A nanobody against a bacterial restriction endonuclease

The surface this nanobody covers is a patch of helices, strands and connecting loops on a bacterial restriction endonuclease, possibly one domain of the enzyme. All structures and binding outcomes here are computed predictions, not measurements.

Target: MYQLTSRKFEELVARLFSDHGFDVELTRASRDGGYDILAKLNNPATSFMALVECKKYSPENREGVEIVRGLYGVTEMKGANQGLVVTSSFFTRGAVEETARIGSKLGLKDYDALTMWLQAYVQDGTNNT

Starting nanobody: QVQLVESGGGSVQAGGSLRLSCAASGYPLSVYDVGWFRQAPGKEREGVAALLNIVGGTYYADSVKGRFTVSLDNAKNTVYLQMNSLKPEDTALYYCAAGRRADPFLDPSAANLYWGQGTQVTVSA

Here is the predicted structure of the unmutated complex.
Amino acid sequence: MYQLTSRKFEELVARLFSDHGFDVELTRASRDGGYDILAKLNNPATSFMALVECKKYSPENREGVEIVRGLYGVTEMKGANQGLVVTSSFFTRGAVEETARIGSKLGLKDYDALTMWLQAYVQDGTNNT
Amino acid sequence: QVQLVESGGGSVQAGGSLRLSCAASGYPLSVYDVGWFRQAPGKEREGVAALLNIVGGTYYADSVKGRFTVSLDNAKNTVYLQMNSLKPEDTALYYCAAGRRADPFLDPSAANLYWGQGTQVTVSA
Repeated sequence: MYQLTSRKFEELVARLFSDHGFDVELTRASRDGGYDILAKLNNPATSFMALVECKKYSPENREGVEIVRGLYGVTEMKGANQGLVVTSSFFTRGAVEETARIGSKLGLKDYDALTMWLQAYVQDGTNNT
Repeated sequence: QVQLVESGGGSVQAGGSLRLSCAASGYPLSVYDVGWFRQAPGKEREGVAALLNIVGGTYYADSVKGRFTVSLDNAKNTVYLQMNSLKPEDTALYYCAAGRRADPFLDPSAANLYWGQGTQVTVSA
């Protein structure tokens, strides 16, 4: 996970969402929308839209409150149902506390959470239909 | 294989509350999308509420929004449906479901889910 390029990390996360049934769009490399992945579920009566920001691990840096506030702002501007920050690292206490204050519209997935999802995905590889 | 066992169904007067439980074994529910469906007599099974755990979000059918709350207790590996302000039209057999994909919680024909046996909820006028 730590040896991936930032783009390959984004592709891994997008693939994980796609395999979980989302219709996914990666942004272009020169993104200007404040998120990396658009993940949607649709049916004729309703839709669910999530904006995902991916931050590849920097060994000395935890993800701070700035990423949380930035994605929340974009989530509100776009009218999305959910914002999600995914990192190959960990979040600061400030980021976790800010997310708790924001409530249900913002989620966080750190290295441990992502590892759990990846391990579950690999274990079911023979039944992936 | 995850196994799901519902409990907490019963009879209640309109305006009352019930809390359904769905205990899981085999795998932690935190790596599944999980939720509740219901089926009234003569009707098709419909989605009620879901925790879309991969994105950390929730989904509610319009008919229950503001009245029902879905939650997960990771320590007990149990998902709950808190049902408040119950109406006679909420009468149905309620099913717990878990899956590796999110799309069947909006459209159950999209992929297979693991299902519980169901628990009856009856709301009298």

Numbering is sequential along each chain, without an antibody scheme. Each candidate carries mutations in the nanobody's binding loops (CDR1, CDR2 and CDR3) and is compared with the reference, the best design so far, initially the starting nanobody.

1. How does binding change with isoleucine 54 to glutamine and arginine 101 to tyrosine? It is predicted to be far weaker, with no reliable pose. In the reference, CDR2's Ile54 nestles among target Leu16, Phe17, His20, Phe22 and Trp117, while CDR3's Arg101 lies against target His20. Polar glutamine probably suits that largely hydrophobic pocket poorly, though either mutation could be responsible.

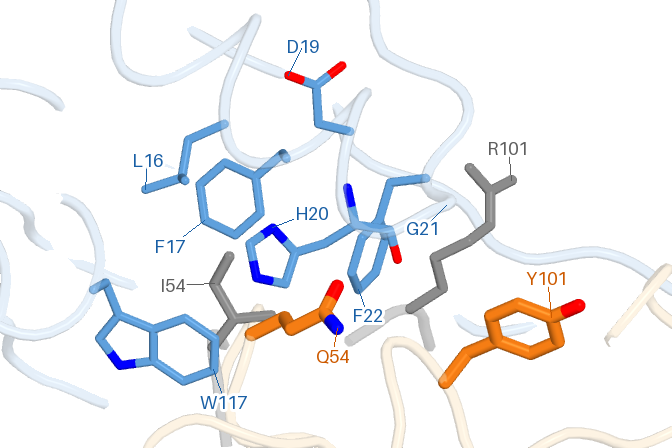
Isoleucine 54 to glutamine and arginine 101 to tyrosine, overlaid on the earlier pose near target Phe17, His20 and Trp117, with old side chains gray, new ones orange and target residues blue. Here and below, any dashes link polar atoms that lie close in one sampled model; some don't hold up in repeat predictions, and the text doesn't count them.

2. Do asparagine 53 to serine and glycine 57 to serine make a better binder? No, a far worse one is predicted, and its placement is uncertain. Asn53 touches target Trp117 and hydrogen-bonds through its backbone to target Lys109; Gly57 only grazes target Gln82. Shortening one side chain and replacing a flexible glycine may reshape CDR2.

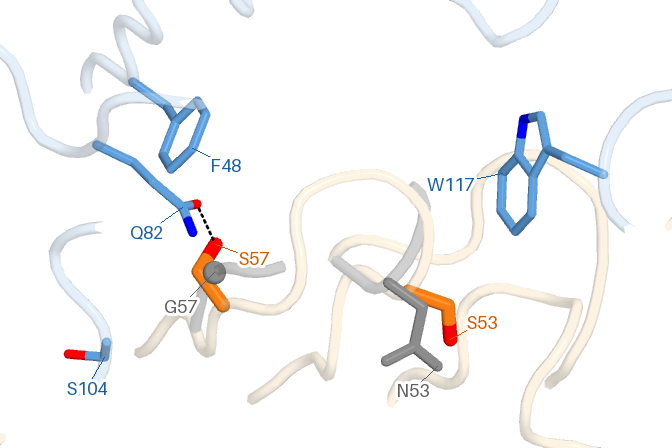
Asparagine 53 to serine and glycine 57 to serine, with target Phe48, Gln82 and Trp117.

3. Do isoleucine 54 to valine and valine 55 to alanine help or hurt? They hurt predicted binding badly, leaving no trustworthy pose. Beside Ile54's pocket, Val55 rests on target Phe17, Phe22, Phe48 and Gln82. Both replacements are nonpolar but smaller, so together they probably underfill this aromatic surface.

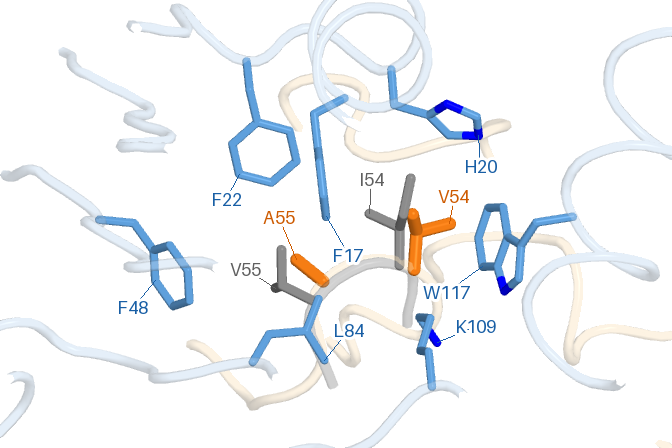
Isoleucine 54 to valine and valine 55 to alanine, overlaid on the earlier pose near target Phe17, Phe22 and Phe48.

4. After valine 55 to arginine, how well does the nanobody bind? Probably far less well, as the model cannot place it confidently. A long, charged side chain seems ill suited to valine's seat among the target's phenylalanines.

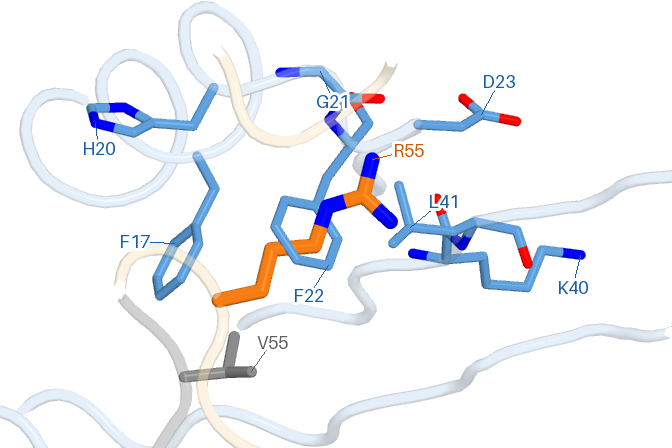
Valine 55 to arginine, overlaid on the earlier pose near target Phe17, His20 and Phe22.

5. Does binding get worse or better with tyrosine 32 to alanine? Much worse, the prediction says, with no settled pose. Tyr32 in CDR1 only brushes target Trp117, so direct contacts explain little. Its ring may support the nanobody's own loops.

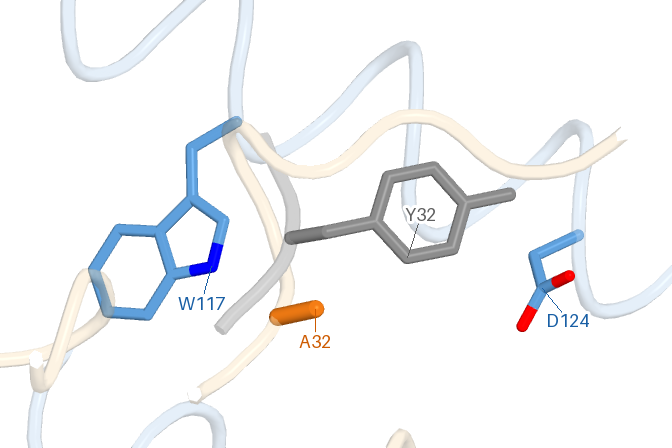
Tyrosine 32 to alanine, with target Trp117 and Asp124.

6. Do serine 30 to lysine and glycine 56 to arginine give the target a stronger partner? No, a far weaker one is expected, without a dependable pose. Ser30 skims target Met116 and Trp117, and Gly56 skims target Gln82 and Ser104. Both replacements add bulk and positive charge, and arginine might be repelled by target Lys109 nearby.

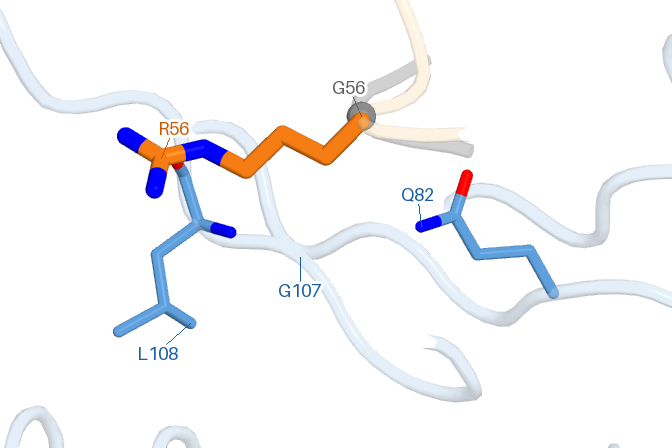
Glycine 56 to arginine, with target Gln82, Gly107 and Leu108.

7. How does the candidate with serine 30 to valine and arginine 101 to lysine compare? It binds far more weakly in the prediction, and its position is unresolved. Lysine keeps the charge but lacks arginine's flat tip, which may matter beside target His20. Valine adds branching next to target Met116, so the cause remains open.

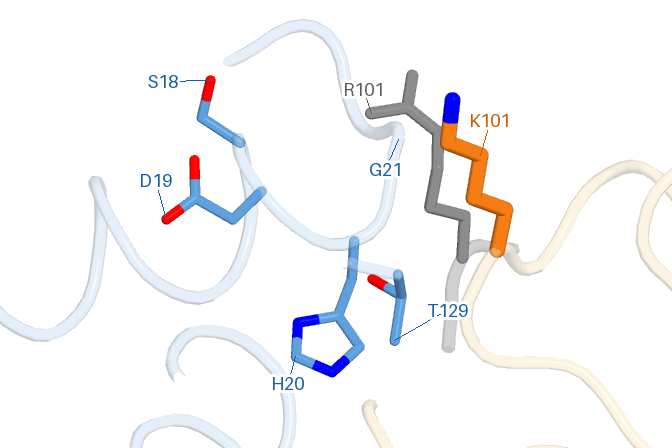
Arginine 101 to lysine, with target Asp19, His20 and Gly21.

8. Do arginine 101 to leucine and aspartate 103 to proline improve the binder? No, it is predicted to be far worse, with no convincing pose. The original residues touch target His20 and Gly21, respectively, and flank the nanobody's Ala102, whose backbone hydrogen-bonds to that of His20. Losing the charges or stiffening CDR3 with proline could disturb this arrangement.

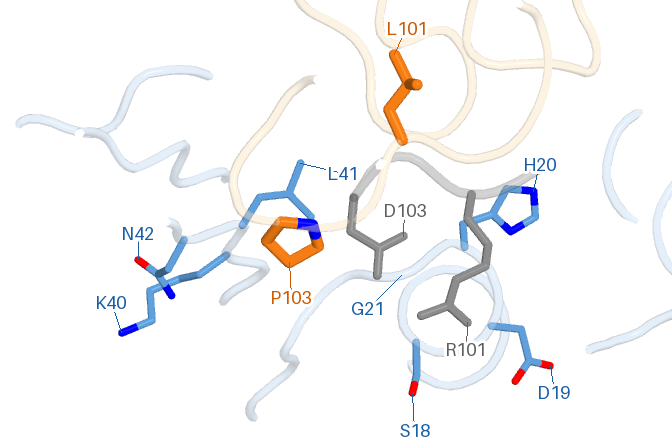
Arginine 101 to leucine and aspartate 103 to proline, overlaid on the earlier pose near target Asp19, His20 and Gly21.

9. Do tyrosine 27 to lysine and valine 31 to isoleucine help or hurt? They help predicted binding, and this candidate becomes the reference. Position 27 hardly reaches target Gln123 with either residue. Val31 touches target Met116 and Ala120, whereas Ile31 packs against Met116, and the nanobody's Arg100 gains contact with target Trp117. The larger nonpolar side chain may fit better, but neither mutation is tested alone.

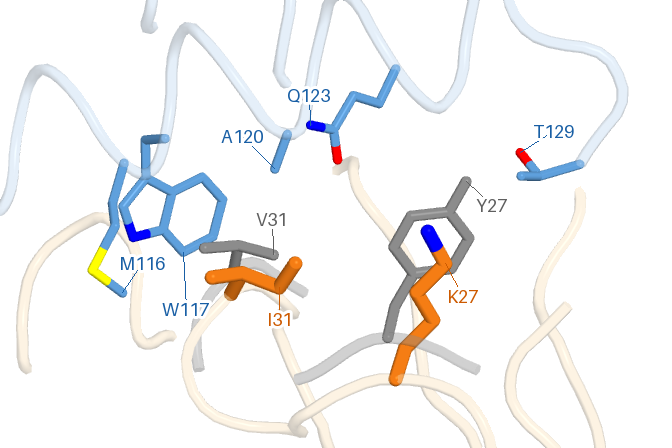
Tyrosine 27 to lysine and valine 31 to isoleucine, with target Met116, Ala120 and Gln123.

10. After aspartate 33 to methionine, how well does the nanobody bind? Better, by prediction, so the mutation is kept. Aspartate scarcely meets target Trp117, while methionine lies against both Trp117 and His20. The nanobody's Ile54 and Leu106 also regain contact with target Leu16 and Thr46, respectively. A flexible, nonpolar chain probably suits the two rings better than a short, charged one.

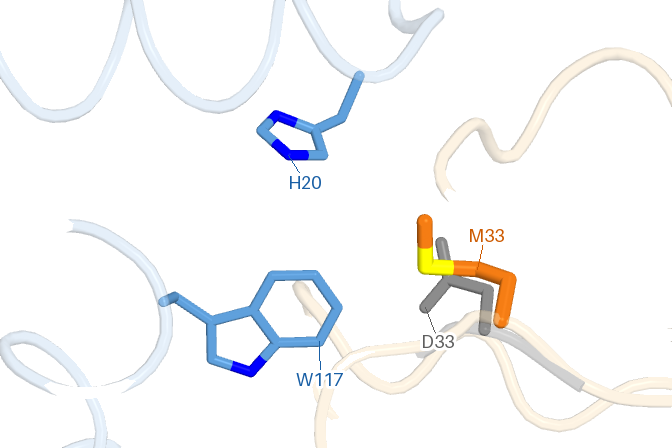
Aspartate 33 to methionine, with target His20 and Trp117.

11. Is binding worse or better with serine 30 to alanine and threonine 58 to isoleucine? Most likely neither, the model suggests, and the reference stays. Before and after, position 30 only grazes target Met116 and Trp117, and position 58 only grazes target Phe48, Gln82 and Ser104.

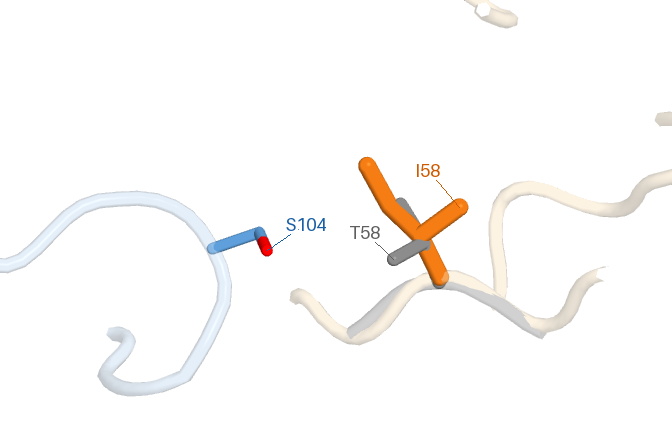
Threonine 58 to isoleucine, with target Ser104.

12. Does isoleucine 54 to tyrosine give the target a stronger partner? No, a far weaker one is predicted. Tyrosine keeps target Trp117 but loses Leu16, Phe17, His20 and Phe22. The nanobody's Ile31 and Met33 also lose packing, and its Arg100 gives up a hydrogen bond to target His20 while gaining contact with Asp124. The ring appears too large for the pocket.

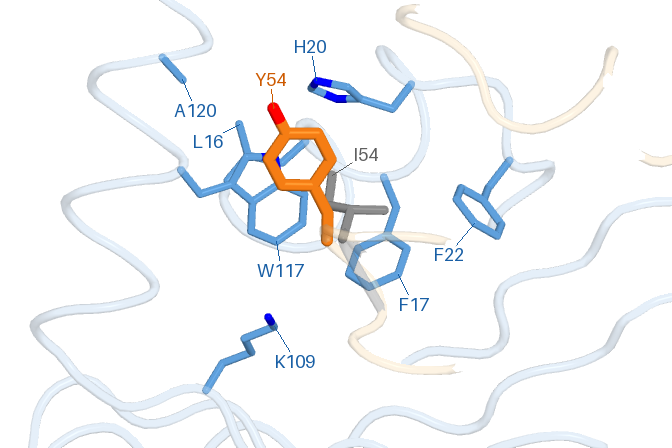
Isoleucine 54 to tyrosine, with target Leu16, Phe17, His20, Phe22 and Trp117.

13. How does tyrosine 32 to phenylalanine affect binding? Predicted binding is about the same, so tyrosine stays. Both residues just brush target Trp117. Set beside the alanine result, this suggests that the ring matters and its hydroxyl is dispensable.

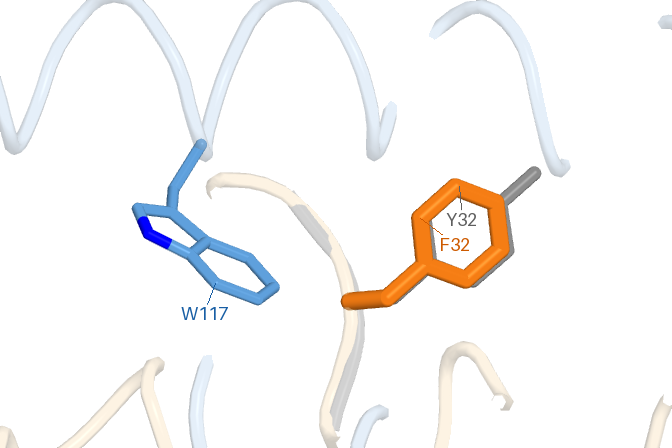
Tyrosine 32 to phenylalanine, with target Trp117.

14. Do lysine 27 to tyrosine and glycine 56 to aspartate make a better binder? Yes, according to the prediction, and both are carried forward. Position 27 makes no steady contact either way. Asp56 keeps glycine's backbone hydrogen bond to target Gln82, and adds packing against Leu84 and Gly107, a hydrogen bond to Leu108's backbone and a salt bridge with Lys109. The nanobody's Ile31 loses a contact it has in the reference, with target Ala120. Aspartate's complementary charge is a plausible explanation, although its effect is not isolated.

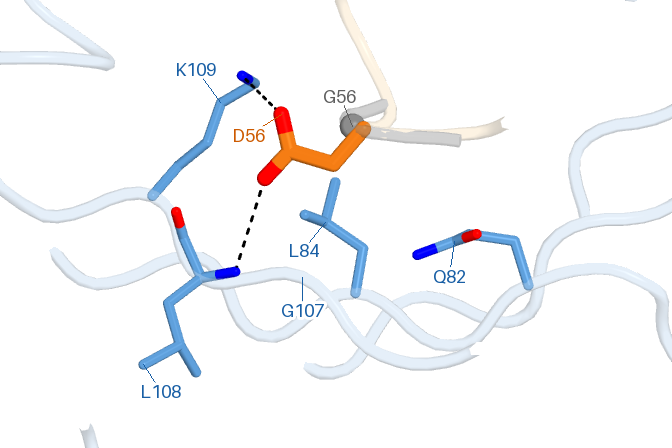
Glycine 56 to aspartate, with target Gln82, Leu84, Leu108 and Lys109.

15. Do threonine 58 to glutamine and arginine 101 to tyrosine help or hurt? They hurt predicted binding, so the reference stands. Position 58 remains peripheral. Tyr101 touches target Asp19 and His20 but lacks arginine's hydrogen bond to the Asp19 backbone. The nanobody's Asp103 leaves target Gly21, while its Ser30 gains a backbone hydrogen bond to target Trp117. The CDR3 losses may outweigh that gain.

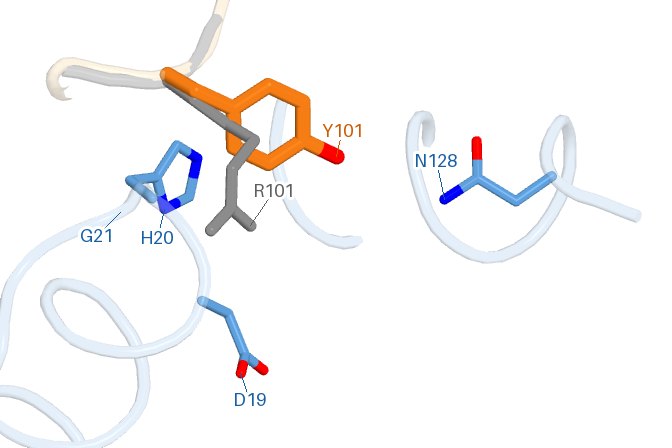
Arginine 101 to tyrosine, with target Asp19, His20 and Gly21.

16. After serine 30 to asparagine, how well does the nanobody bind? Far less well, the model predicts. Serine's light touch on target Met116 and Trp117 disappears. The nanobody's Tyr32 and Arg100 gain contacts around target Asp124, but its Met33, Ile54 and Val55 lose target Trp117, Leu16 and Leu84, respectively. The larger residue may shift CDR1 and unseat the hydrophobic core of the interface.

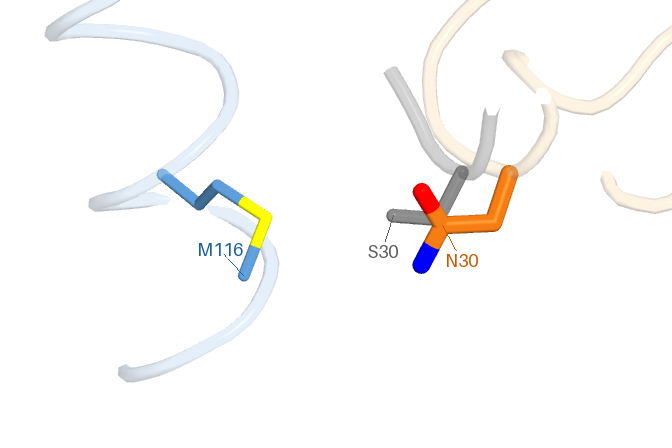
Serine 30 to asparagine, with target Met116.

The best design is candidate 14, which has a confidently modelled interface and is predicted to bind far better than the start. With Tyr27 restored, it carries valine 31 to isoleucine, aspartate 33 to methionine and glycine 56 to aspartate.

Final nanobody: QVQLVESGGGSVQAGGSLRLSCAASGYPLSIYMVGWFRQAPGKEREGVAALLNIVDGTYYADSVKGRFTVSLDNAKNTVYLQMNSLKPEDTALYYCAAGRRADPFLDPSAANLYWGQGTQVTVSA

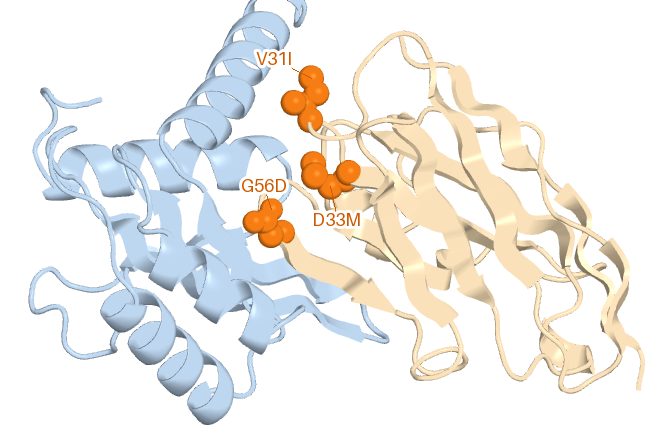
The final complex, with the target pale blue, the nanobody pale orange and side chains that differ from the start as orange spheres.

For this target, the predictions favor a closely fitted hydrophobic core: nanobody Ile54 and Val55 among target Phe17, Phe22 and their neighbors, Met33 against His20 and Trp117, and Ile31 on Met116. Around it they favor complementary polar groups, with nanobody Asp56 at target Lys109, Arg100 at Asp124 and Arg101 at the Asp19 backbone. Nanobody Ala102 and Leu106, never varied, add backbone hydrogen bonds and packing along target Leu41.

The predictions also favor a small residue at nanobody position 30 and an aromatic ring at 32, although neither makes much contact. They argue against bulk at 54, arginine at 55 and shrinking both positions together. Every candidate that replaces Arg101, alters Asn53 and Gly57, or puts arginine at 56 also fares worse, though these mutations are never tested singly.